# Shaping an antibody Fv against a polar loop of NifU

A protein surface made largely of amides and carboxylates is hard to grip. These groups already interact well with water, so a binder must replace the hydrogen bonds it displaces while finding something to pack against. The site here, on the nitrogen fixation protein NifU from Mycoplasmatota, poses this problem with a mostly polar loop and neighboring strand residues.

Target sequence: MHFNPNQAREIIMKHYMQPNNRENLDPNQETKTYFSNTCSDKLDLQLYWDGEILKDAKFQGNGCAIFVASTDIFLSLIQNKTKTEITELAKLFNKFVNQEELSQTKINQLENLWVFYNVKTHLNRVACATLTSNTFINEK

Starting Fv: VH: EVQLQQSGAELVKPGASVKLSCTASGFTYTLRFFHWVKQRPEQGLEWIGRINTGSGETKYDPKFQGKATITADTSSNSAYLQLSSLTSEDTAVYYCSRLPTRYSEDYWGQGTLVTVSA VL: DIQMTQSPSSLSASLGGKVTITCKASQDVYKFLAWYQHKPGKGPRLLIHYASNLAPGIPSRFSGSGSGRDYSFSISNLEPEDIATYYCLQYYLPSTFGGGTKLEIK

The predicted pose of the binder on its target:
């Protein structure tokens, strides 16, 4: 994969400084809280489903720019998708950040998540990049 | 259907305590919060407090600190309001409620009249 | 806690007219604000939630708007059934009703 680190940094900073899906959470809605096992990231997540389709997702939390940006980008990607599609996208993103061989078609499905291609060079940043997406892999 | 069913009217003496109940039925999901509201004709609606049924955490309006105690029983999907040291100012209708979210409407119980009289 | 200042405390209007009620919060409530109708002998009825979202079954002649600390509620084409007391409720931290507005229709 041809990776542009300057463009990636600009996109990460955009989603860190002006996230689209980070806002004050609804006090009357259930919040699911997740912690990273390897860093101090904390995710507070609210999901709004219509049947199997995710209609909206909002988050708060504490963490590094990689955590905030990957959360915001992933939540934007999964809007209006089914639980199954979201799980498959989360699994695909894990393969991508571990630099497994993927077709260009599969890479295109990740949209702006491509900016996290090099997070593997720092193990804590892999955990930061995948904290939010991994919450959708083992949910029943 | 979905409803919040409250206990019946209470007639109590000054200085006593009373415990009101609210039971949720027909919900397809776990109620996270029960709210209690006091209604008097001249003073309008006053929010008393709420309980988070998952954590047991309560929050109260400062006016009701020491007056009200809110508890829950998740096995019966119920919440309770205990009022202590009753005075004539505690005479009111008390509602339990699940307040609205961004994506959902609210639900209210039928109200419980508490009358404090010598 | 958050104080809610609701204005006016009472008003009188003609059938078919329009009224506007305001609520000002002591701090930002981030649109976690609802409008309720309350009639004697009945429980509160939700009209508007999240500042501007019309509750199910509520006619579009009811409307809400606002953000931050400043919120408005309007009823157009007033009908006799609109005689009631109206309340704002902030439910951001933790919850506070406004003082209410008693509406009479001539």
């Amino acid at each position: 994969m041809h990776f542009n680190p300057n463009q990636a940094r600009e996109i990460i900073m955009k989603h860190y400084m002006q996230p689209n899906n980070r806002e004050n959470l609804d006090p009357n809605q259930e919040t699911k809280t997740y912690f990273s096992n390897t860093c101090s990231d904390k995710l507070d997540l609210q999901l709004y489903w219509d049947g199997e389709i995710l209609k909206d997702a909002k988050f708060q939390g504490n963490g590094c720019a990689i955590f905030v940006a990957s959360t915001d980008i992933f939540l934007s990607l999964i809007q209006n998708k089914t639980k199954t599609e979201i799980t498959e996208l989360a699994k695909l993103f894990n393969k991508f950040v571990n630099q497994e061989e993927l077709s260009q078609t599969k890479i295109n499905q990740l949209e702006n998540l491509w900016v996290f291609y090099n997070v593997k060079t720092h193990l804590n940043r892999v955990a930061c990049a995948t904290l939010t997406s991994n919450t959708f892999i083992n949910e029943k | 259907e979905v409803q919040l069913q409250q206990s019946g009217a209470e007639l109590v003496k000054p200085g006593a305590s009373v415990k009101l109940s609210c039971t949720a039925s027909g919900f397809t999901y776990t109620l996270r919060f029960f709210h209690w509201v006091k209604q008097r004709p001249e003073q309008g609606l006053e929010w008393i407090g709420r309980i988070n049924t998952g954590s047991g955490e309560t929050k109260y309006d400062p006016k009701f600190q020491g007056k009200a105690t809110i508890t829950a029983d998740t096995s019966s999907n119920s919440a309770y309001l205990q009022l202590s040291s009753l005075t004539s100012e505690d005479t009111a209708v008390y509602y339990c409620s699940r307040l609205p979210t961004r994506y959902s409407e609210d639900y209210w119980g039928q109200g419980t009249l508490v009358t404090v009289s010598a | 806690d958050i104080q809610m200042t609701q204005s006016p405390s009472s008003l009188s209007a003609s059938l078919g007219g329009k009224v506007t009620i305001t609520c000002k919060a002591s701090q930002d409530v981030y649109k976690f604000l609802a409008w309720y109708q309350h009639k004697p002998g009945k429980g509160p009825r939700l009209l508007i939630h999240y500042a501007s979202n019309l509750a199910p079954g509520i006619p579009s002649r009811f409307s809400g708007s606002g953000s931050g600390r400043d919120y408005s509620f309007s009823i157009s084409n007033l009908e006799p059934e609109d005689i009631a007391t109206y309340y704002c409720l902030q439910y951001y931290l933790p919850s506070t009703f406004g003082g209410g507005t008693k509406l009479e229709i001539k």

HC and LC mark the binder's heavy and light chains, numbered sequentially rather than by an antibody scheme. All structures and effects come from comparing computed models of the interface, not from measurement. Each variant is built on the best design so far, called the reference, and compared with it.

## HC R102Q and LC Y91W

Would you expect HC R102Q with LC Y91W to help this binder engage the target? Yes, the pair is predicted to help greatly.

In CDR-H3, HC Arg102 forms a salt bridge with target Glu23 but lies near the like charge of target Lys58. Glutamine gives up both and keeps the backbone hydrogen bond to target Asp26. In CDR-L3, LC Tyr91 only grazes the loop, whereas tryptophan hydrogen-bonds to target Asp26 and rests against target Asn28. LC Tyr92 also meets target Pro27, while HC Thr101 leaves target Gln29.

Less repulsion and a better-fitting ring may both contribute. Both mutations enter the reference.

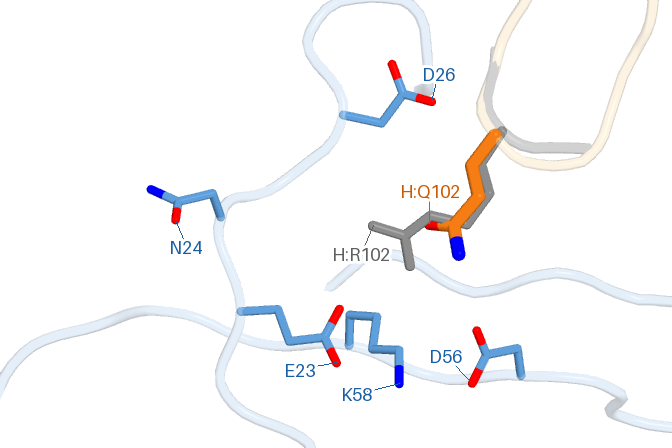
HC R102Q, with the old side chain gray, the new one orange, and target Glu23, Asn24, Asp26, Asp56 and Lys58 blue. Here and below, any dashes link polar atoms that lie close in one sampled model; the discussion ignores those that don't recur across predictions.

## HC T30P

Does HC T30P reduce the binder's affinity for the target? No, predicted affinity seems steady.

Neither threonine nor proline makes a lasting target contact from this CDR-H1 position, which may be why a stiffer backbone matters little. The reference keeps threonine.

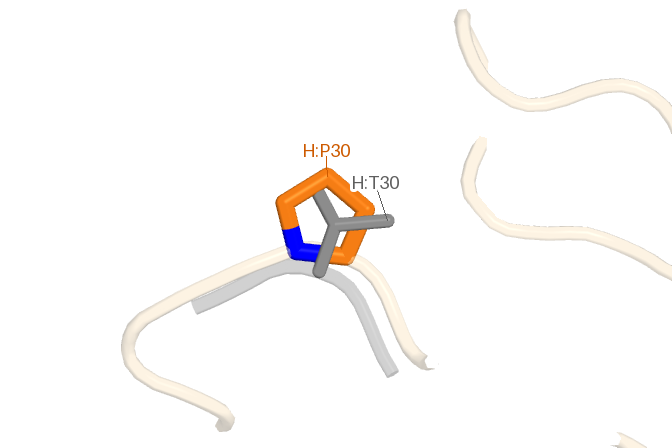
HC T30P, with no target residue near enough to draw.

## LC Y30F and LC F32R

Does LC Y30F with LC F32R reduce binding to the target? Yes, it sharply reduces predicted binding.

In CDR-L1, LC Tyr30 leans on target Asn24, and LC Phe32 lies along target Asn24, Leu25, Asp26 and Pro27. The variant cannot be placed reliably, so its contacts are unknown. Trading a broad ring for a flexible cation seems more disruptive than removing a hydroxyl, but the two effects are not separated.

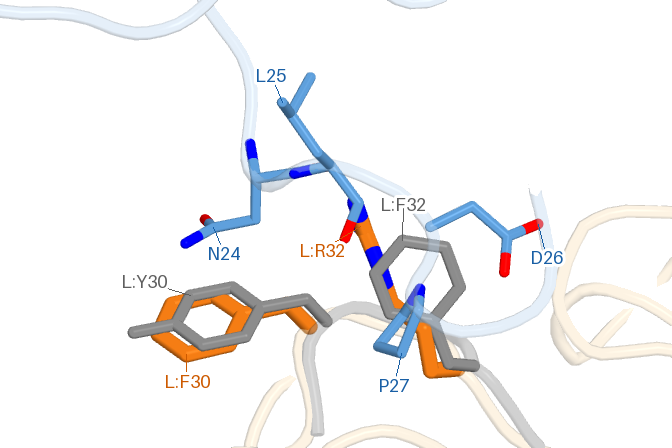
LC F32R and LC Y30F laid onto the earlier pose, with target Asn24, Leu25, Asp26 and Pro27.

## HC Y103E and LC F32L

Should I prioritize HC Y103E with LC F32L when choosing which binders to make? No, deprioritize it; predicted binding falls steeply.

HC Tyr103 in CDR-H3 sits against target Tyr48 and Asp56 and hydrogen-bonds to the latter. Glutamate would bring a negative charge toward that carboxylate, while leucine at LC 32 stays hydrophobic but loses the flat face. Either could be responsible, and no dependable binding arrangement emerges to inspect.

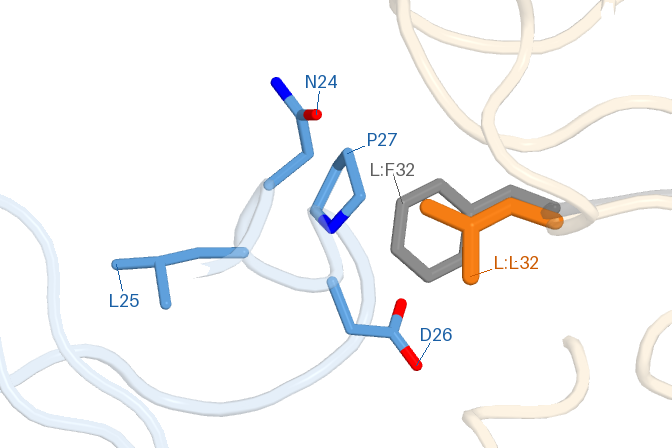
LC F32L laid onto the earlier pose, with target Asn24, Leu25, Asp26 and Pro27.

## LC Y30T and LC F32T

Would you expect LC Y30T with LC F32T to help engagement? No, it is predicted to hinder engagement severely.

Short, branched threonines probably cannot cover target Asn24 through Pro27 as the rings do, and the binder's placement is again uncertain. Every variant lacking LC Phe32 shares this result, which suggests the ring matters, although it is never changed alone.

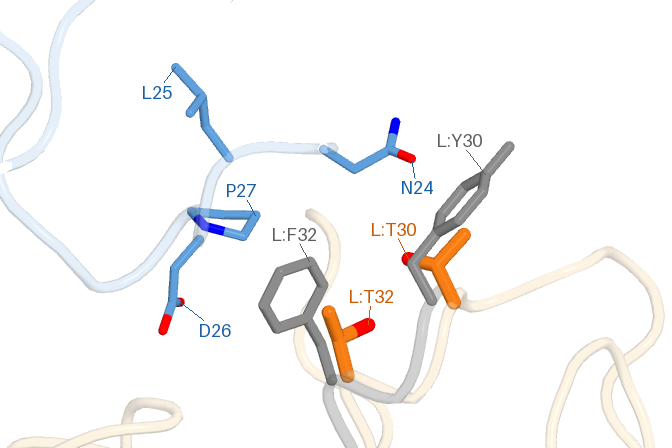
LC F32T and LC Y30T laid onto the earlier pose, with target Asn24, Leu25, Asp26 and Pro27.

## HC Y103H and LC Y30H

Does HC Y103H with LC Y30H reduce affinity? No, modelled affinity seems to increase.

HC His103 does what tyrosine does, contacting target Tyr48 and Asp56 and hydrogen-bonding to the aspartate. LC His30 stays against target Asn24 and adds a hydrogen bond to it. LC Tyr92 now bonds to that asparagine too.

Histidine combines a flat ring with hydrogen-bonding nitrogens, which plausibly suits such a polar surface. Neither mutation can take sole credit, and both are carried forward.

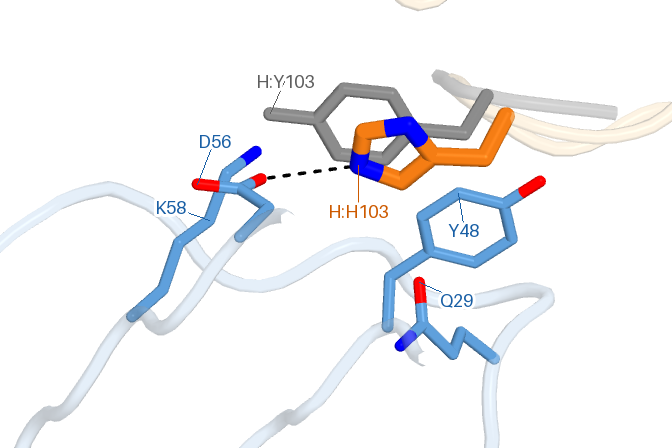
HC Y103H with target Gln29, Tyr48, Asp56 and Lys58.

## HC P100H

Does HC P100H reduce binding to the target? Yes, computed binding drops a long way.

The backbone at this CDR-H3 position still hydrogen-bonds to target Asn28. HC Thr101 gains contact with target Gln29, and LC Phe32 loses target Leu25. These small shifts hardly explain so large a drop. Proline may hold CDR-H3 in a useful shape.

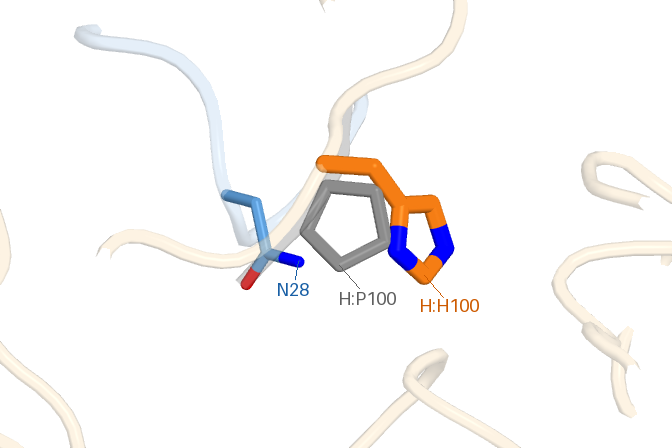
HC P100H with target Asn28.

## HC R32K and HC F33R

Should I prioritize HC R32K with HC F33R? No, binding is expected to fall heavily.

In CDR-H1, HC Arg32 forms a salt bridge with target Glu30, and HC Phe33 rests on target Asn28. The variant docks differently. HC Lys32 pairs with target Asp56, hydrogen-bonds to target Asn21 and the Ala57 backbone, and lies against target Glu23 and Lys58. HC Arg33 contacts target Asn20 and bonds to its backbone. These new contacts belong to another pose and apparently do not make up for the original fit.

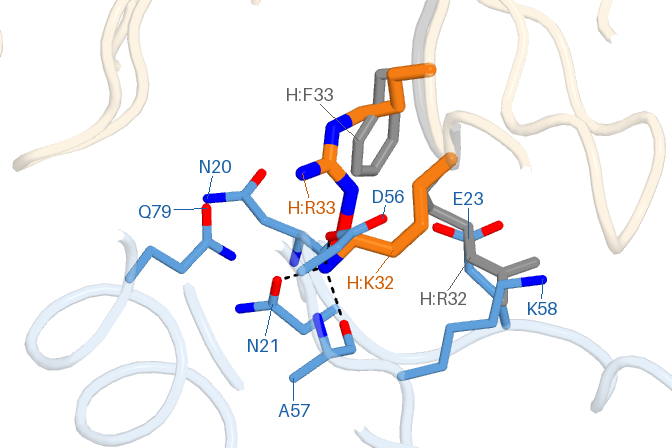
HC R32K and HC F33R, with the old binder laid onto the new pose, near target Asn20, Asn21, Glu23, Asp56, Ala57, Lys58 and Gln79.

## HC H103L

Would you expect HC H103L to help the binder engage? No, the prediction is much poorer engagement.

Leucine still sits against target Tyr48 and Asp56 but cannot hydrogen-bond to the carboxylate. The bond from LC Tyr92 to target Asn24 also disappears. This single mutation suggests that packing alone is insufficient here, probably because covering an aspartate without offering it a polar partner is costly.

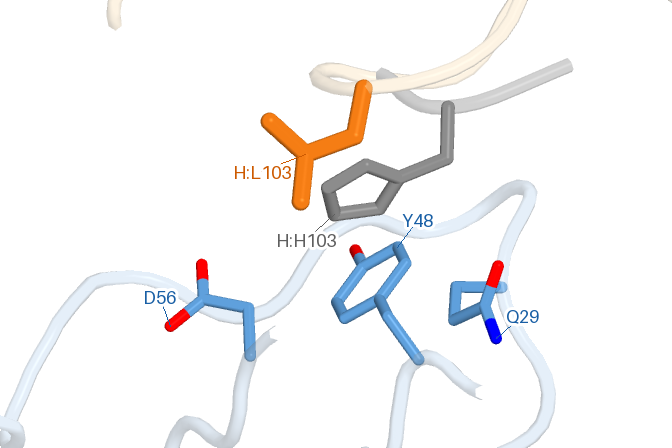
HC H103L with target Gln29, Tyr48 and Asp56.

## HC F33Y and LC Y50M

Does HC F33Y with LC Y50M reduce affinity? Yes, predicted affinity decreases greatly.

HC Tyr33 keeps the contact with target Asn28 and extends to target Gln29. In CDR-L2, LC Tyr50 only brushes target Lys58, and methionine finds no stable contact. Meanwhile LC Phe32 loses target Leu25 and Pro27. LC Tyr50 may help position that ring, though the added HC hydroxyl could also be at fault.

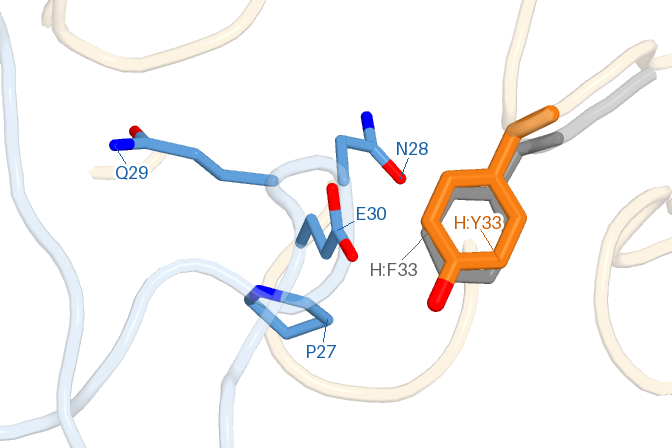
HC F33Y with target Pro27, Asn28, Gln29 and Glu30.

## LC Y92G

Does LC Y92G reduce binding to the target? No, it increases predicted binding.

Glycine surrenders the tyrosine's hydrogen bond to target Asn24 and most of its contact with target Pro27. Its CDR-L3 neighbors gain, however: LC Trp91 now presses against target Asp26 and Pro27, and LC Leu93 reaches that proline too. Less bulk or a freer backbone probably lets them settle closer. LC Gly92 joins the reference.

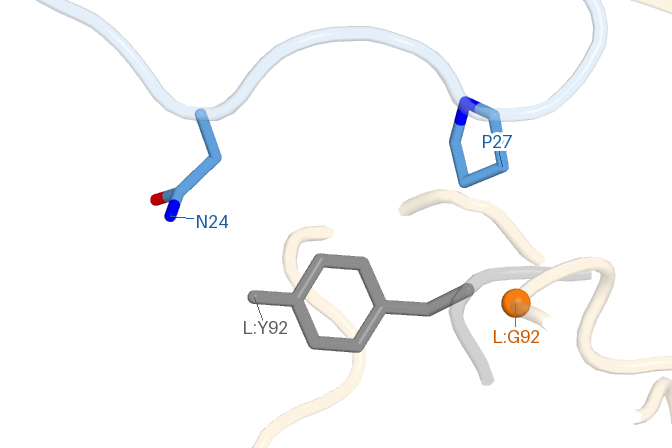
LC Y92G with target Asn24 and Pro27.

## HC R32F and HC L99V

Should I put HC R32F with HC L99V high on my list? No, modelled binding falls sharply.

HC Phe32 still touches target Glu30 but cannot form arginine's salt bridge. In CDR-H3, HC Val99 packs against target Asn28, which leucine scarcely reaches. The lost charge pair is the likelier cause, although neither mutation is tested alone.

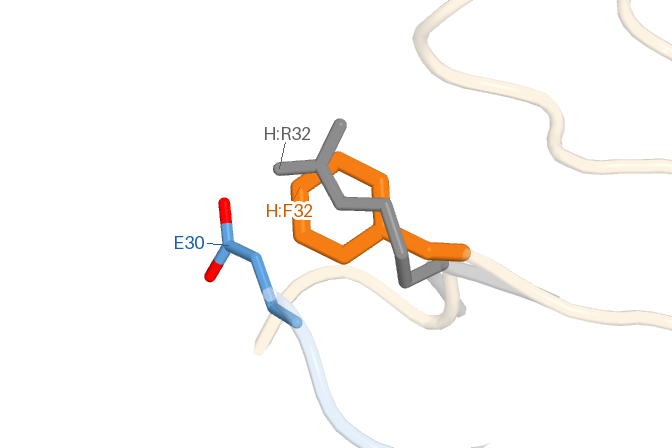
HC R32F with target Glu30.

## HC L99Y and LC G92I

Would you expect HC L99Y with LC G92I to aid engagement? No, it is predicted to hinder it.

HC Tyr99 makes fuller contact with target Asn28 than leucine does, and HC Thr101 picks up target Gln29. LC Ile92, like glycine, only skims target Pro27, while LC Leu93 loses its hold there. Restoring a side chain at LC 92 may undo the closer fit, though HC Tyr99 could share the blame.

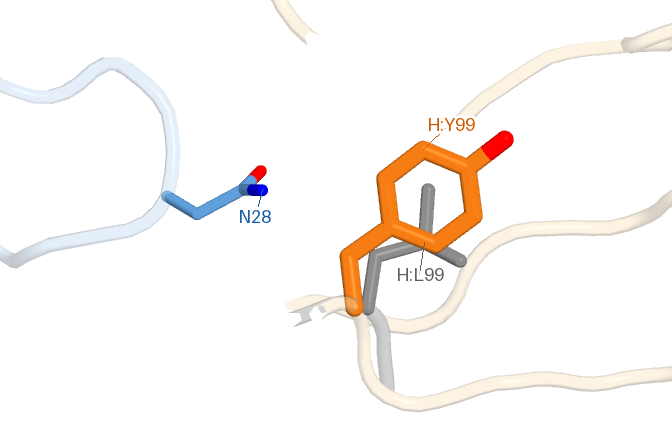
HC L99Y with target Asn28.

## HC P100I

Does HC P100I reduce the binder's affinity? Yes, computed affinity seems to decrease.

Isoleucine keeps the backbone hydrogen bond to target Asn28, and HC Arg98 and Leu99 add bonds to the same residue. Yet LC Trp91 loses its packing with target Pro27 and Asn28, and LC Leu93 parts from that proline. As with histidine here, light-chain packing suffers, which suggests that HC Pro100 helps both chains fit the loop at once.

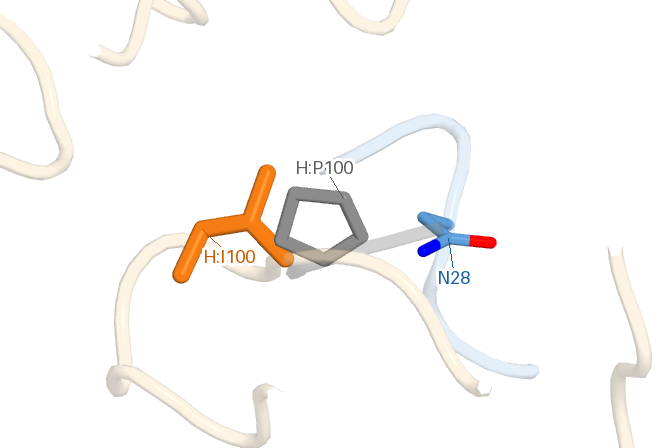
HC P100I with target Asn28.

## HC T101N and HC H103S

Does HC T101N with HC H103S reduce binding? Yes, predicted binding is far weaker.

Like threonine, HC Asn101 rests on target Asn28, and it adds hydrogen bonds to that residue's backbone and to target Gln29. HC Ser103 loses target Asp56 and hardly reaches target Tyr48. HC Gln102 steps in, touching the tyrosine and bonding to the aspartate, while LC Tyr50 bonds to target Lys58. These additions seem a poor substitute for the histidine ring, though a cost from HC Asn101 cannot be excluded.

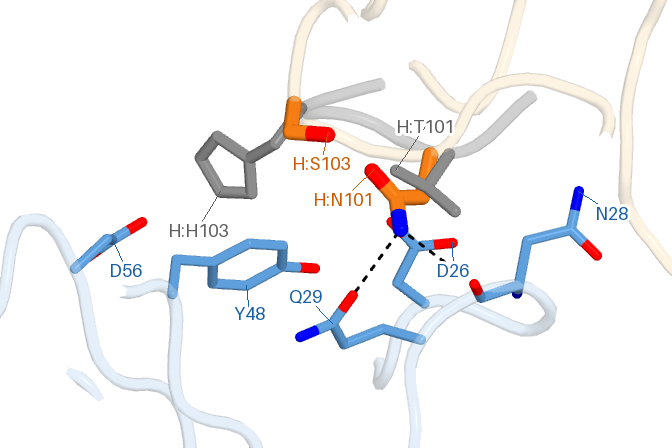
HC T101N and HC H103S with target Asp26, Asn28, Gln29, Tyr48 and Asp56.

## LC Y50R and LC G92D

Should I prioritize LC Y50R with LC G92D? No, deprioritize it; expected binding falls steeply.

LC Arg50 loses tyrosine's faint contact with target Lys58, and LC Asp92 remains at the fringe of target Pro27. HC Gln102 gains packing with target Asp26 and a hydrogen bond to target Gln29, so the contacts do not explain the loss. Possibly arginine repels the lysine, or aspartate is unwelcome beside an acidic loop. The reference stands.

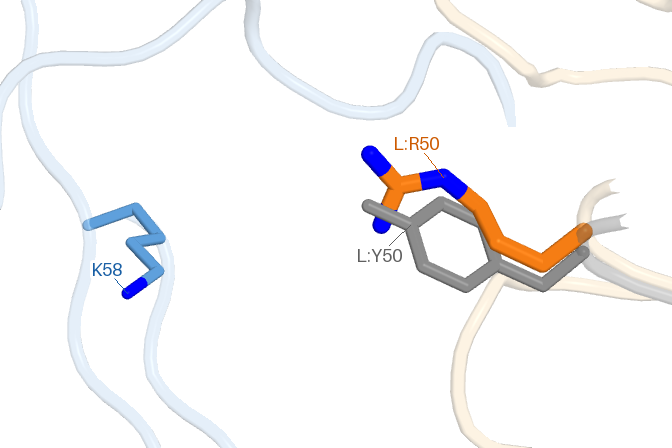
LC Y50R with target Lys58.

## What this target wants from a binder

The best design carries HC R102Q and Y103H with LC Y30H, Y91W and Y92G. It is predicted to bind far better than the start, and its interface is modelled with confidence.

Final Fv: VH: EVQLQQSGAELVKPGASVKLSCTASGFTYTLRFFHWVKQRPEQGLEWIGRINTGSGETKYDPKFQGKATITADTSSNSAYLQLSSLTSEDTAVYYCSRLPTQHSEDYWGQGTLVTVSA VL: DIQMTQSPSSLSASLGGKVTITCKASQDVHKFLAWYQHKPGKGPRLLIHYASNLAPGIPSRFSGSGSGRDYSFSISNLEPEDIATYYCLQWGLPSTFGGGTKLEIK

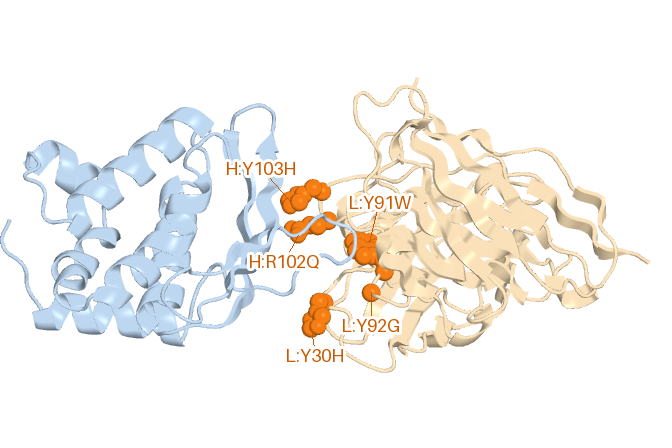
The final complex, with the target pale blue, the binder pale orange, and side chains that differ from the start as orange spheres.

The predictions favor rings laid along the target loop from Asn24 to Asn28: LC His30, LC Phe32, LC Trp91 and HC Phe33, with the histidine and tryptophan also supplying hydrogen bonds. At target Tyr48 and Asp56 they favor a hydrogen-bonding ring at HC 103, either histidine or tyrosine.

The preferred charges are local. HC Arg32 pairs with target Glu30, HC Arg50 bonds to the backbone of target Pro27, and neutral HC Gln102 bonds to target Lys58. Shape appears to count too, with proline favored at HC 100 and glycine at LC 92, where it seems to let LC Trp91 and Leu93 close on target Pro27.

The predictions argue against replacing HC Pro100 or putting a purely hydrophobic side chain at HC 103. Less directly, paired mutations warn against removing the LC Phe32 ring, losing the HC Arg32 salt bridge, or replacing LC Tyr50. Extra hydrogen bonds do not improve predicted binding here when they come at the expense of established ring contacts.